The target was a DUF3168 domain-containing protein from Pumilibacteraceae.

Target sequence: MKDICQAVYEYLCSRKEITARVKDRIYPIILPQSAPLPAIVYAPVLANYDSALQGDTGYVRQTVQFVSHDTTYKKTRELSRLIKKALQDYKGDMCGLNIQAVFIKSDYEYNGNTALKFDTEEYMSSIEFEIHFNEK

Starting nanobody (VHH), numbered sequentially rather than by an antibody scheme: QVQLQESGGGLVQAGGSLRLSCVASGRTLSDYANVWFRQAPGKERKFVAAIYGESIIYAESVKGRFTISRDNAKNTVHLQMNSLKPEDTAVYYCHSATKNGDEEYWGKGTQVTVSS

Computed backbone of the complex, before any changes:
């Protein structure tokens, strides 16, 4: 199975600096209601590069979004920085996929629609990576 | 409005298998992220497996033993659970949501008990 989302999930779970913060709270797609914090959510961005449907066994470009959730702005940004450090410029094997390149496509923070920065579930930081890889 | 109903839980010996089903009424499940969670008494609800578009993701503790699939004709998501362990004992919940969280639905859960 050659799923970039499974690969990035397993890779993040292997990073002690990340699991020290979130333990196993690395969720696909959305943060479930009542999920404990801190947590990381990841999801494919389907609108940009959906090369997995081409039937092509070669080079794939897939954007994956990572959203860090924590109880304060600073902690949220710290968690996002750990994700960036783990993935930015990564090359080589990642859980059975040969990663050719990783590019940051966007990097910004939500405070909801502003102001509620002391609200525990409204602090989020989003990074999108465009990941280039070969299926094995 | 979407309603989710789990079935297929029960008591099984360690090493055995169960197949959970989640049937949706209302909207088509293929338009949503479909996720199985589980919760043992007194514990946090834990991610088990997800299917969204072409992406299928498993928690490390179940990878290789569990298989998630979707039957679009029957609007049903399945979780095939093989090589069951006592640690898999929990209430299993079906979950469906849009990516942005505007719609989120939970089933009532089905109990899985794995005996030694």
């Amino acid at each position: 199975m050659k799923d970039i989302c499974q690969a990035v999930y397993e890779y993040l779970c292997s990073r002690k600096e990340i699991t020290a913060r979130v333990k196993d709270r690395i969720y696909p797609i959305i943060l479930p209601q009542s999920a404990p914090l801190p947590a990381i959510v990841y999801a494919p961005v389907l609108a940009n590069y959906d090369s997995a449907l081409q039937g092509d066994t070669g080079y794939v470009r897939q954007t994956v979004q990572f959203v860090s959730h924590d109880t304060t702005y600073k902690k949220t940004r710290e968690l996002s920085r750990l994700i960036k450090k783990a993935l930015q410029d990564y090359k080589g094997d990642m859980c059975g996929l040969n990663i050719q390149a990783v590019f940051i496509k966007s990097d910004y923070e939500y405070n909801g629609n502003t102001a509620l920065k002391f609200d525990t579930e409204e602090y989020m930081s989003s990074i999108e990576f465009e990941i280039h890889f070969n299926e094995k | 409005q979407v309603q989710l109903q789990e079935s297929g839980g029960g008591l099984v010996q360690a090493g055995g298998s169960l197949r959970l089903s989640c049937v949706a009424s209302g909207r088509t499940l293929s338009d949503y992220a479909n996720v199985w969670f589980r919760q043992a008494p007194g514990k946090e609800r834990k991610f088990v497996a997800a299917i969204y578009g072409e992406s299928i993701i498993y928690a490390e503790s179940v990878k290789g033993r569990f298989t998630i699939s979707r039957d679009n004709a029957k609007n049903t998501v399945h979780l095939q659970m093989n090589s069951l362990k006592p640690e898999d004992t929990a209430v299993y919940y079906c979950h469906s949501a849009t990516k942005n969280g505007d719609e989120e639905y939970w089933g009532k859960g089905t109990q899985v008990t794995v005996s030694s």

All structures and binding changes described here were computed, not measured.

The first variant, E104->Q in the binder's CDR3, had higher predicted affinity than the starting design. The starting nanobody could not be placed reliably on the target, so there were no old contacts to compare. In the variant, Q104 hydrogen-bonded to the backbone of target loop residues L31 and Q33. Glutamine is about the size of glutamate, but it is neutral and can donate hydrogen bonds as well as accept them, which probably suited this stretch of backbone. This variant became the running best.

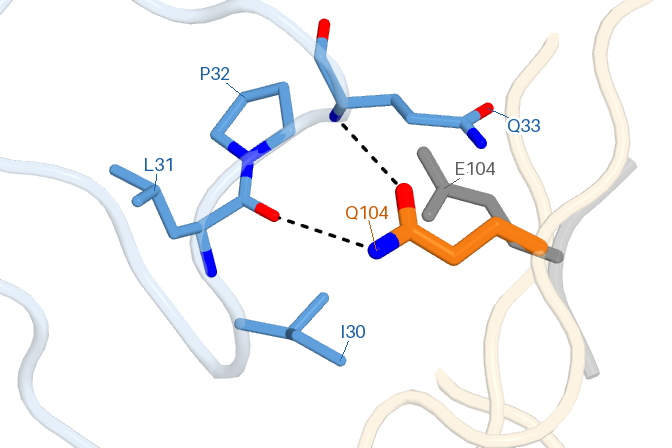
E104->Q beside target I30, L31, P32 and Q33, with the old side chain in gray, the new one in orange and target residues in blue. Only one of the repeated predictions is pictured each time, with dashes for its possible hydrogen bonds; the text counts only contacts that most of the models share.

With Y52->D in CDR2, predicted affinity decreased sharply. The binder's tyrosine had rested against target I29, P44 and L46, all nonpolar, and the aspartate variant had no dependable binding pose. A short, charged side chain would cover little of that surface and be costly to shield from water, which likely explained the loss. Y52 stayed.

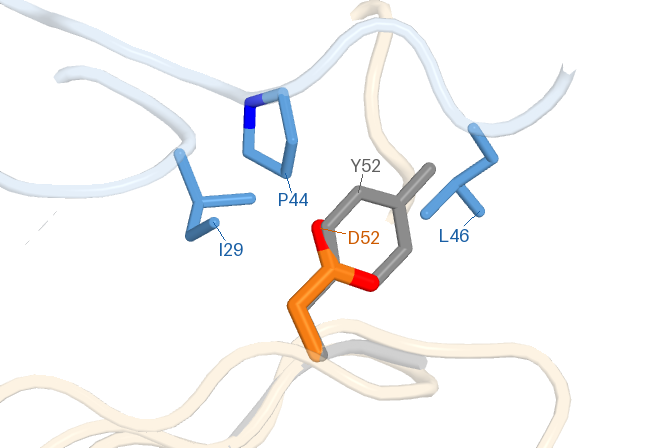
Y52->D laid onto the earlier design's pose, near target I29, P44 and L46.

S55->I, also in CDR2, was expected to enhance affinity. Serine had only grazed target D3, C5 and P44, whereas isoleucine packed against C5 and P44. A backbone hydrogen bond from the binder's neighboring I56 to target D3 disappeared, but the added nonpolar contact apparently outweighed it. I55 was carried forward.

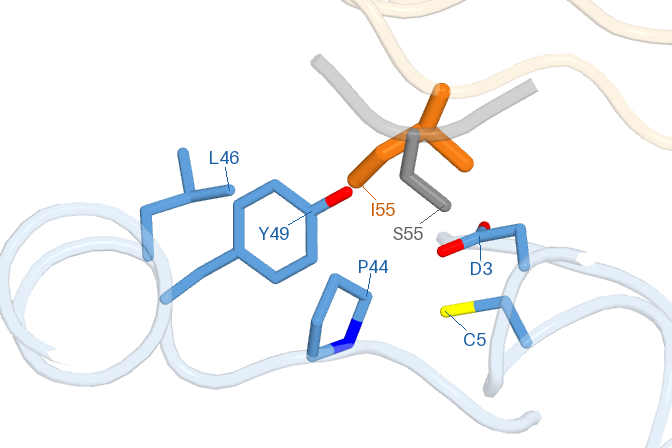
S55->I with target D3, C5, P44, L46 and Y49.

Next came T98->D in CDR3, and predicted affinity increased greatly. Threonine and aspartate both made only marginal contact with target I30, so the contacts did not explain the gain. An effect on the loop's conformation or on the binder's charge was possible, though neither was demonstrated. D98 joined Q104 and I55 in the running best.

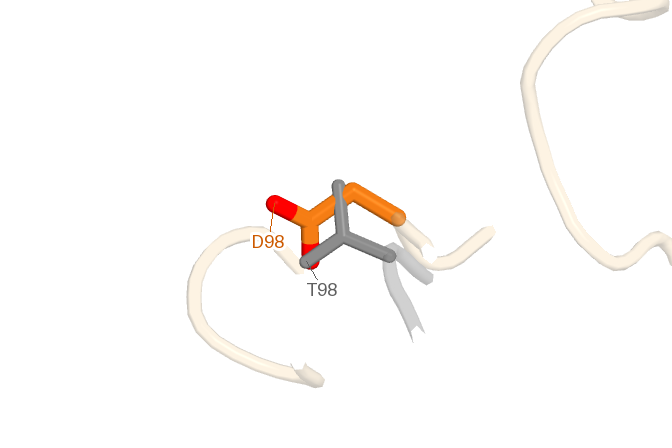
T98->D, with no target residue near enough to be drawn.

The double substitution D98->T/Q104->E gave much lower predicted affinity. It restored both starting CDR3 residues while leaving I55 in place. Position 98 still only brushed target I30. Binder Q104 had lain against target I30, P32 and Q33 and hydrogen-bonded to the backbone of L31 and Q33, while glutamate kept only the packing and hydrogen bonding with Q33. The result agreed with the earlier single substitutions, although it could not show how much each reversal cost. D98 and Q104 were retained.

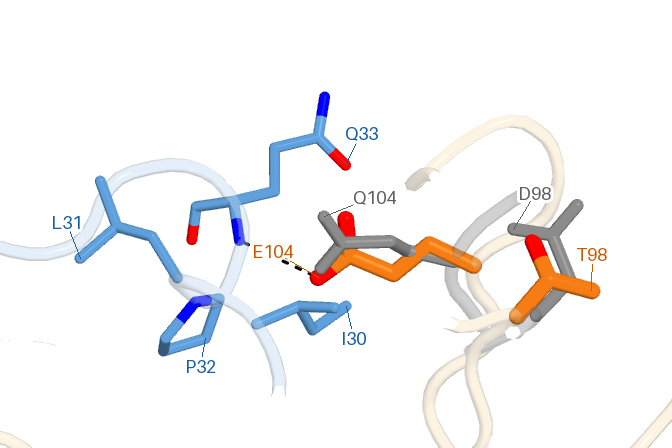
D98->T/Q104->E with target I30, L31, P32 and Q33.

Y52->F left predicted affinity essentially unchanged. Either ring sat against target I29, suggesting that the tyrosine hydroxyl contributed little and that the aromatic surface was what the earlier aspartate had lacked. The running best kept tyrosine.

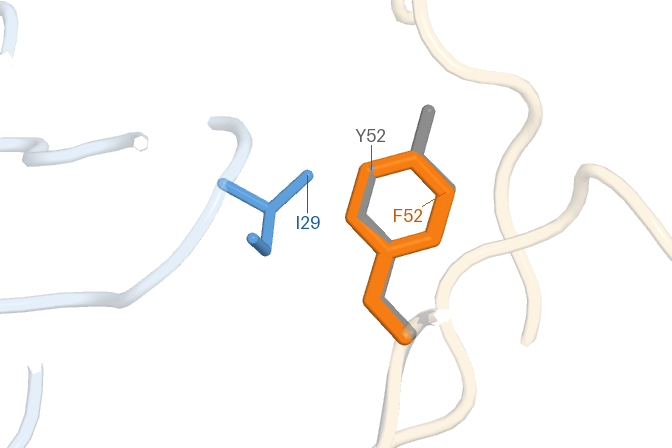
Y52->F next to target I29.

For Y52->N/I55->P, predicted affinity was far lower. Binder Y52 had covered target I29, and I55 had covered C5 and P44, but the variant gave no trustworthy complex. Asparagine replaced a ring with a small polar group, while proline removed a backbone NH and could have distorted CDR2. Either might have been responsible, and neither was adopted.

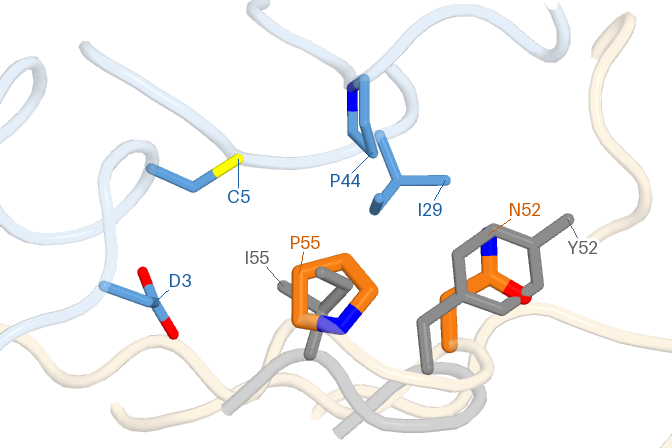
Y52->N/I55->P with target D3, C5, I29 and P44.

A59->F in CDR2 was expected to reduce affinity substantially. Alanine had made only a glancing contact with target Y9, and phenylalanine did no more despite its size. The ring therefore gained no real aromatic packing, but the contacts left the large penalty unexplained. The substitution was discarded.

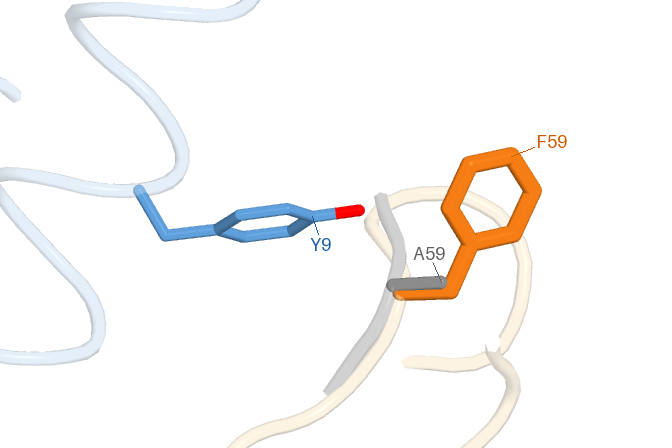
A59->F beside target Y9.

Predicted affinity decreased steeply with A50->K/N100->I, which paired a CDR2 substitution with one in CDR3. Binder A50 had fitted against target P28, while N100 had no consistent partner on the target. The variant could not be positioned with confidence. A long, charged lysine in a space occupied by a methyl group seemed the likelier cause, but an effect of I100 on CDR3 could not be excluded. The running best was unchanged.

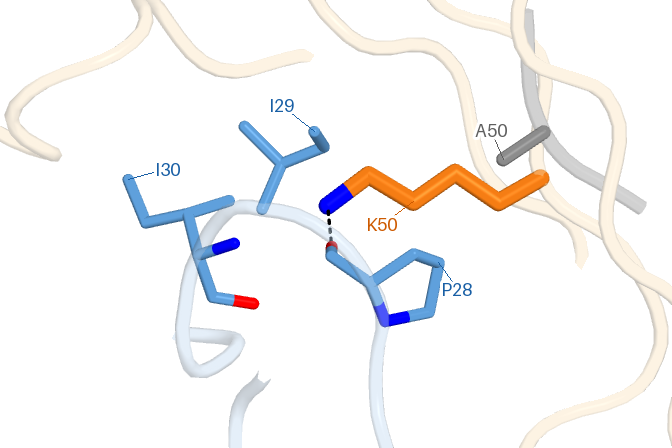
A50->K with target P28, I29 and I30.

The variant Y58->R, in CDR2, had lower predicted affinity. Both residues hydrogen-bonded to target Q6 through their backbone, an interaction that does not require a particular side chain. Since that bond survived, the contacts did not account for the decrease. The tyrosine may have helped support the binder's own structure, and it stayed in the running best.

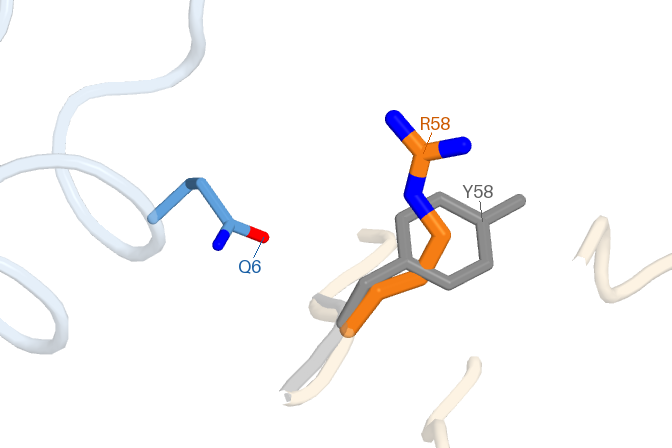
Y58->R near target Q6.

With I57->L, one position earlier in CDR2, predicted affinity was much lower. Isoleucine had nestled against C5 and Y9 on a target helix and Y42 on a target strand, whereas the leucine variant had no reliable pose. These side chains are isomers of similar hydrophobicity, so shape was the probable issue. Isoleucine branches at the beta carbon, next to the backbone, while leucine carries its branch farther out. Leucine was not kept.

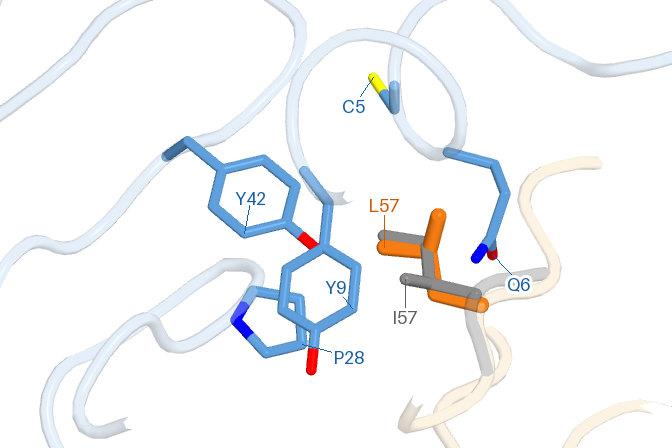
I57->L among target C5, Q6, Y9, P28 and Y42.

At the same position, I57->Q was expected to reduce affinity by a wide margin. No convincing complex emerged to replace the one in which isoleucine met target C5, Y9 and Y42. Glutamine also lacks a beta branch, and it would bring a polar amide to a largely nonpolar patch, so both shape and chemistry may have counted against it. The running best again kept I57.

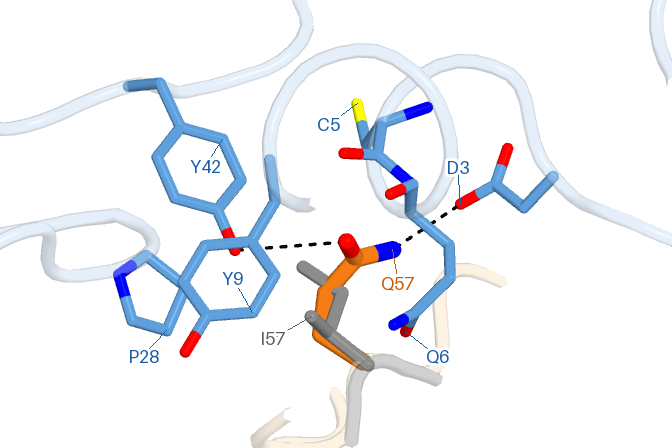
I57->Q with target D3, C5, Q6, Y9, P28 and Y42.

Y58->R/A97->I produced a large decrease in predicted affinity. Beforehand, the backbone of binder Y58 had bonded to target Q6, and A97 in CDR3 had packed against target I30. Afterward, the binding arrangement was uncertain. Y58->R alone had cost less and preserved the pose, so A97->I appeared to add damage, perhaps by crowding I30, although it was never tested by itself. Both substitutions were dropped.

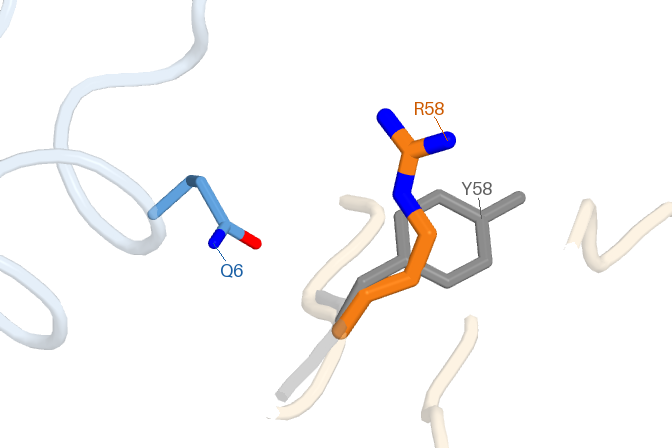
The Y58->R substitution of this pair, beside target Q6.

With I57->V/A59->R, predicted affinity increased. Valine maintained isoleucine's contacts with target C5, Y9 and Y42 and also packed against Q6, plausibly because it kept the beta branch in a smaller side chain. Where binder A59 had hardly reached target Y9, arginine formed a salt bridge with target loop residue D24. Its flexibility and positive charge offered something phenylalanine had not, so bulk alone was unlikely to be the problem at 59. Neither substitution was tested separately, leaving the credit unassigned, and both entered the running best.

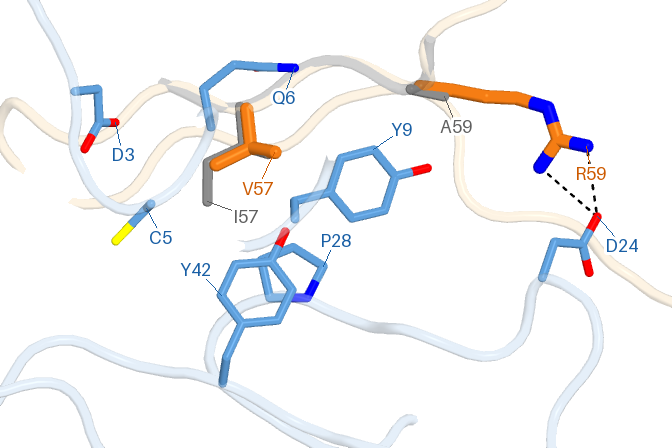
I57->V/A59->R with target residues including C5, Q6, Y9, D24 and Y42.

Predicted affinity stayed about the same after I56->L in CDR2. Isoleucine had lightly touched target D3 and Q6, and leucine just skimmed Q6. The same exchange had been very costly at 57, but position 56 made so little contact that its branching presumably mattered less. I56 was retained.

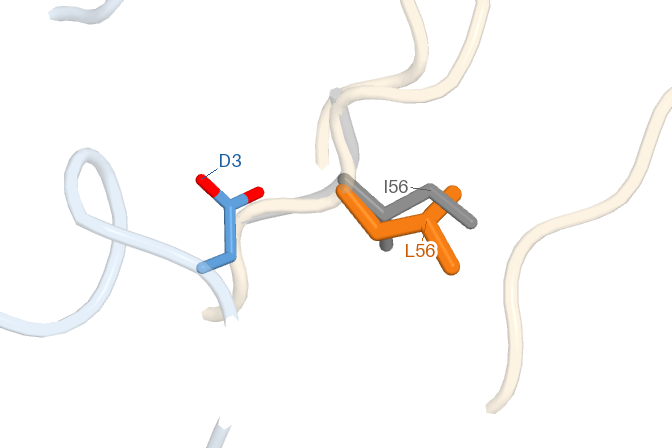
I56->L near target D3.

Y52->F/V57->M was expected to reduce affinity strongly. The ring at binder position 52 still lay against target I29. Methionine kept valine's contacts with target C5 and Y42, but met P28 and I29 in place of the helix residues Q6 and Y9. Because Y52->F had been neutral in an earlier background, the long, unbranched methionine was the more likely cause. Neither substitution was carried forward.

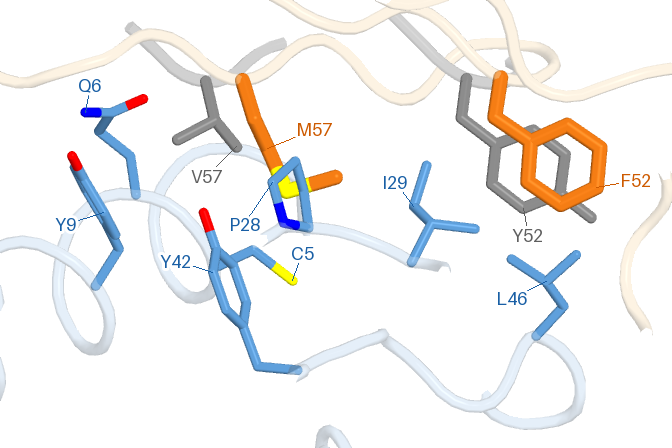
Y52->F/V57->M with target C5, Q6, Y9, P28, I29, Y42 and L46.

The best design overall carried S55->I/I57->V/A59->R/T98->D/E104->Q. Its predicted affinity was far higher than that of the starting nanobody, and its interface was modelled with confidence.

Final sequence: QVQLQESGGGLVQAGGSLRLSCVASGRTLSDYANVWFRQAPGKERKFVAAIYGEIIVYRESVKGRFTISRDNAKNTVHLQMNSLKPEDTAVYYCHSADKNGDEQYWGKGTQVTVSS

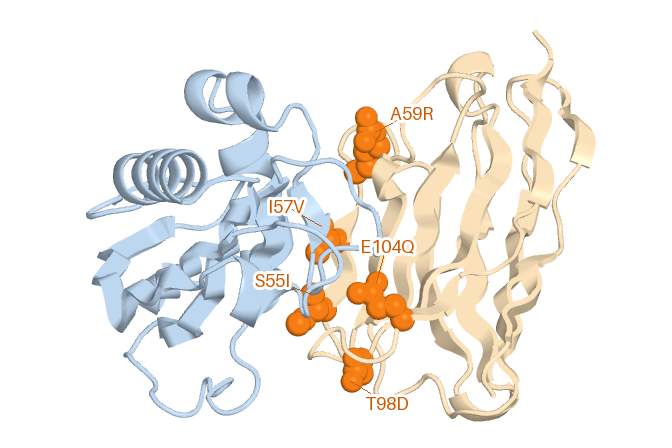
The whole final complex, with the target in pale blue, the binder in pale orange and side chains that differ from the start as orange spheres.

For this target, the predictions favored closely fitted nonpolar side chains in the binder's CDR2. These were an aromatic ring at 52 against target I29, isoleucine at 55 against C5 and P44, and a beta-branched valine or isoleucine at 57 against C5, Y9 and Y42. Alongside V57, they favored arginine at 59, within reach of target D24. In CDR3 they preferred neutral glutamine at 104 for bonding to the backbone of target L31 and Q33, and aspartate at 98 for reasons the contacts did not reveal.

The modelled interface also drew on binder residues that were never varied. Framework F37 and F47 together covered target Y9, Y27, P28 and P32, and binder H95 and W106 also met P32. Binder E44, K46 and K63 formed salt bridges with target R25, D24 and E10, respectively, while binder E60 sat near the like-charged target E10.

The predictions argued against aspartate at binder position 52, leucine, glutamine and probably methionine at 57, arginine at 58, phenylalanine at 59 and glutamate at 104. More tentatively, since the evidence came from paired substitutions, they disfavored asparagine at 52 and proline at 55, and favored keeping the small alanines at 50 and 97, where the binder lay against target P28 and I30.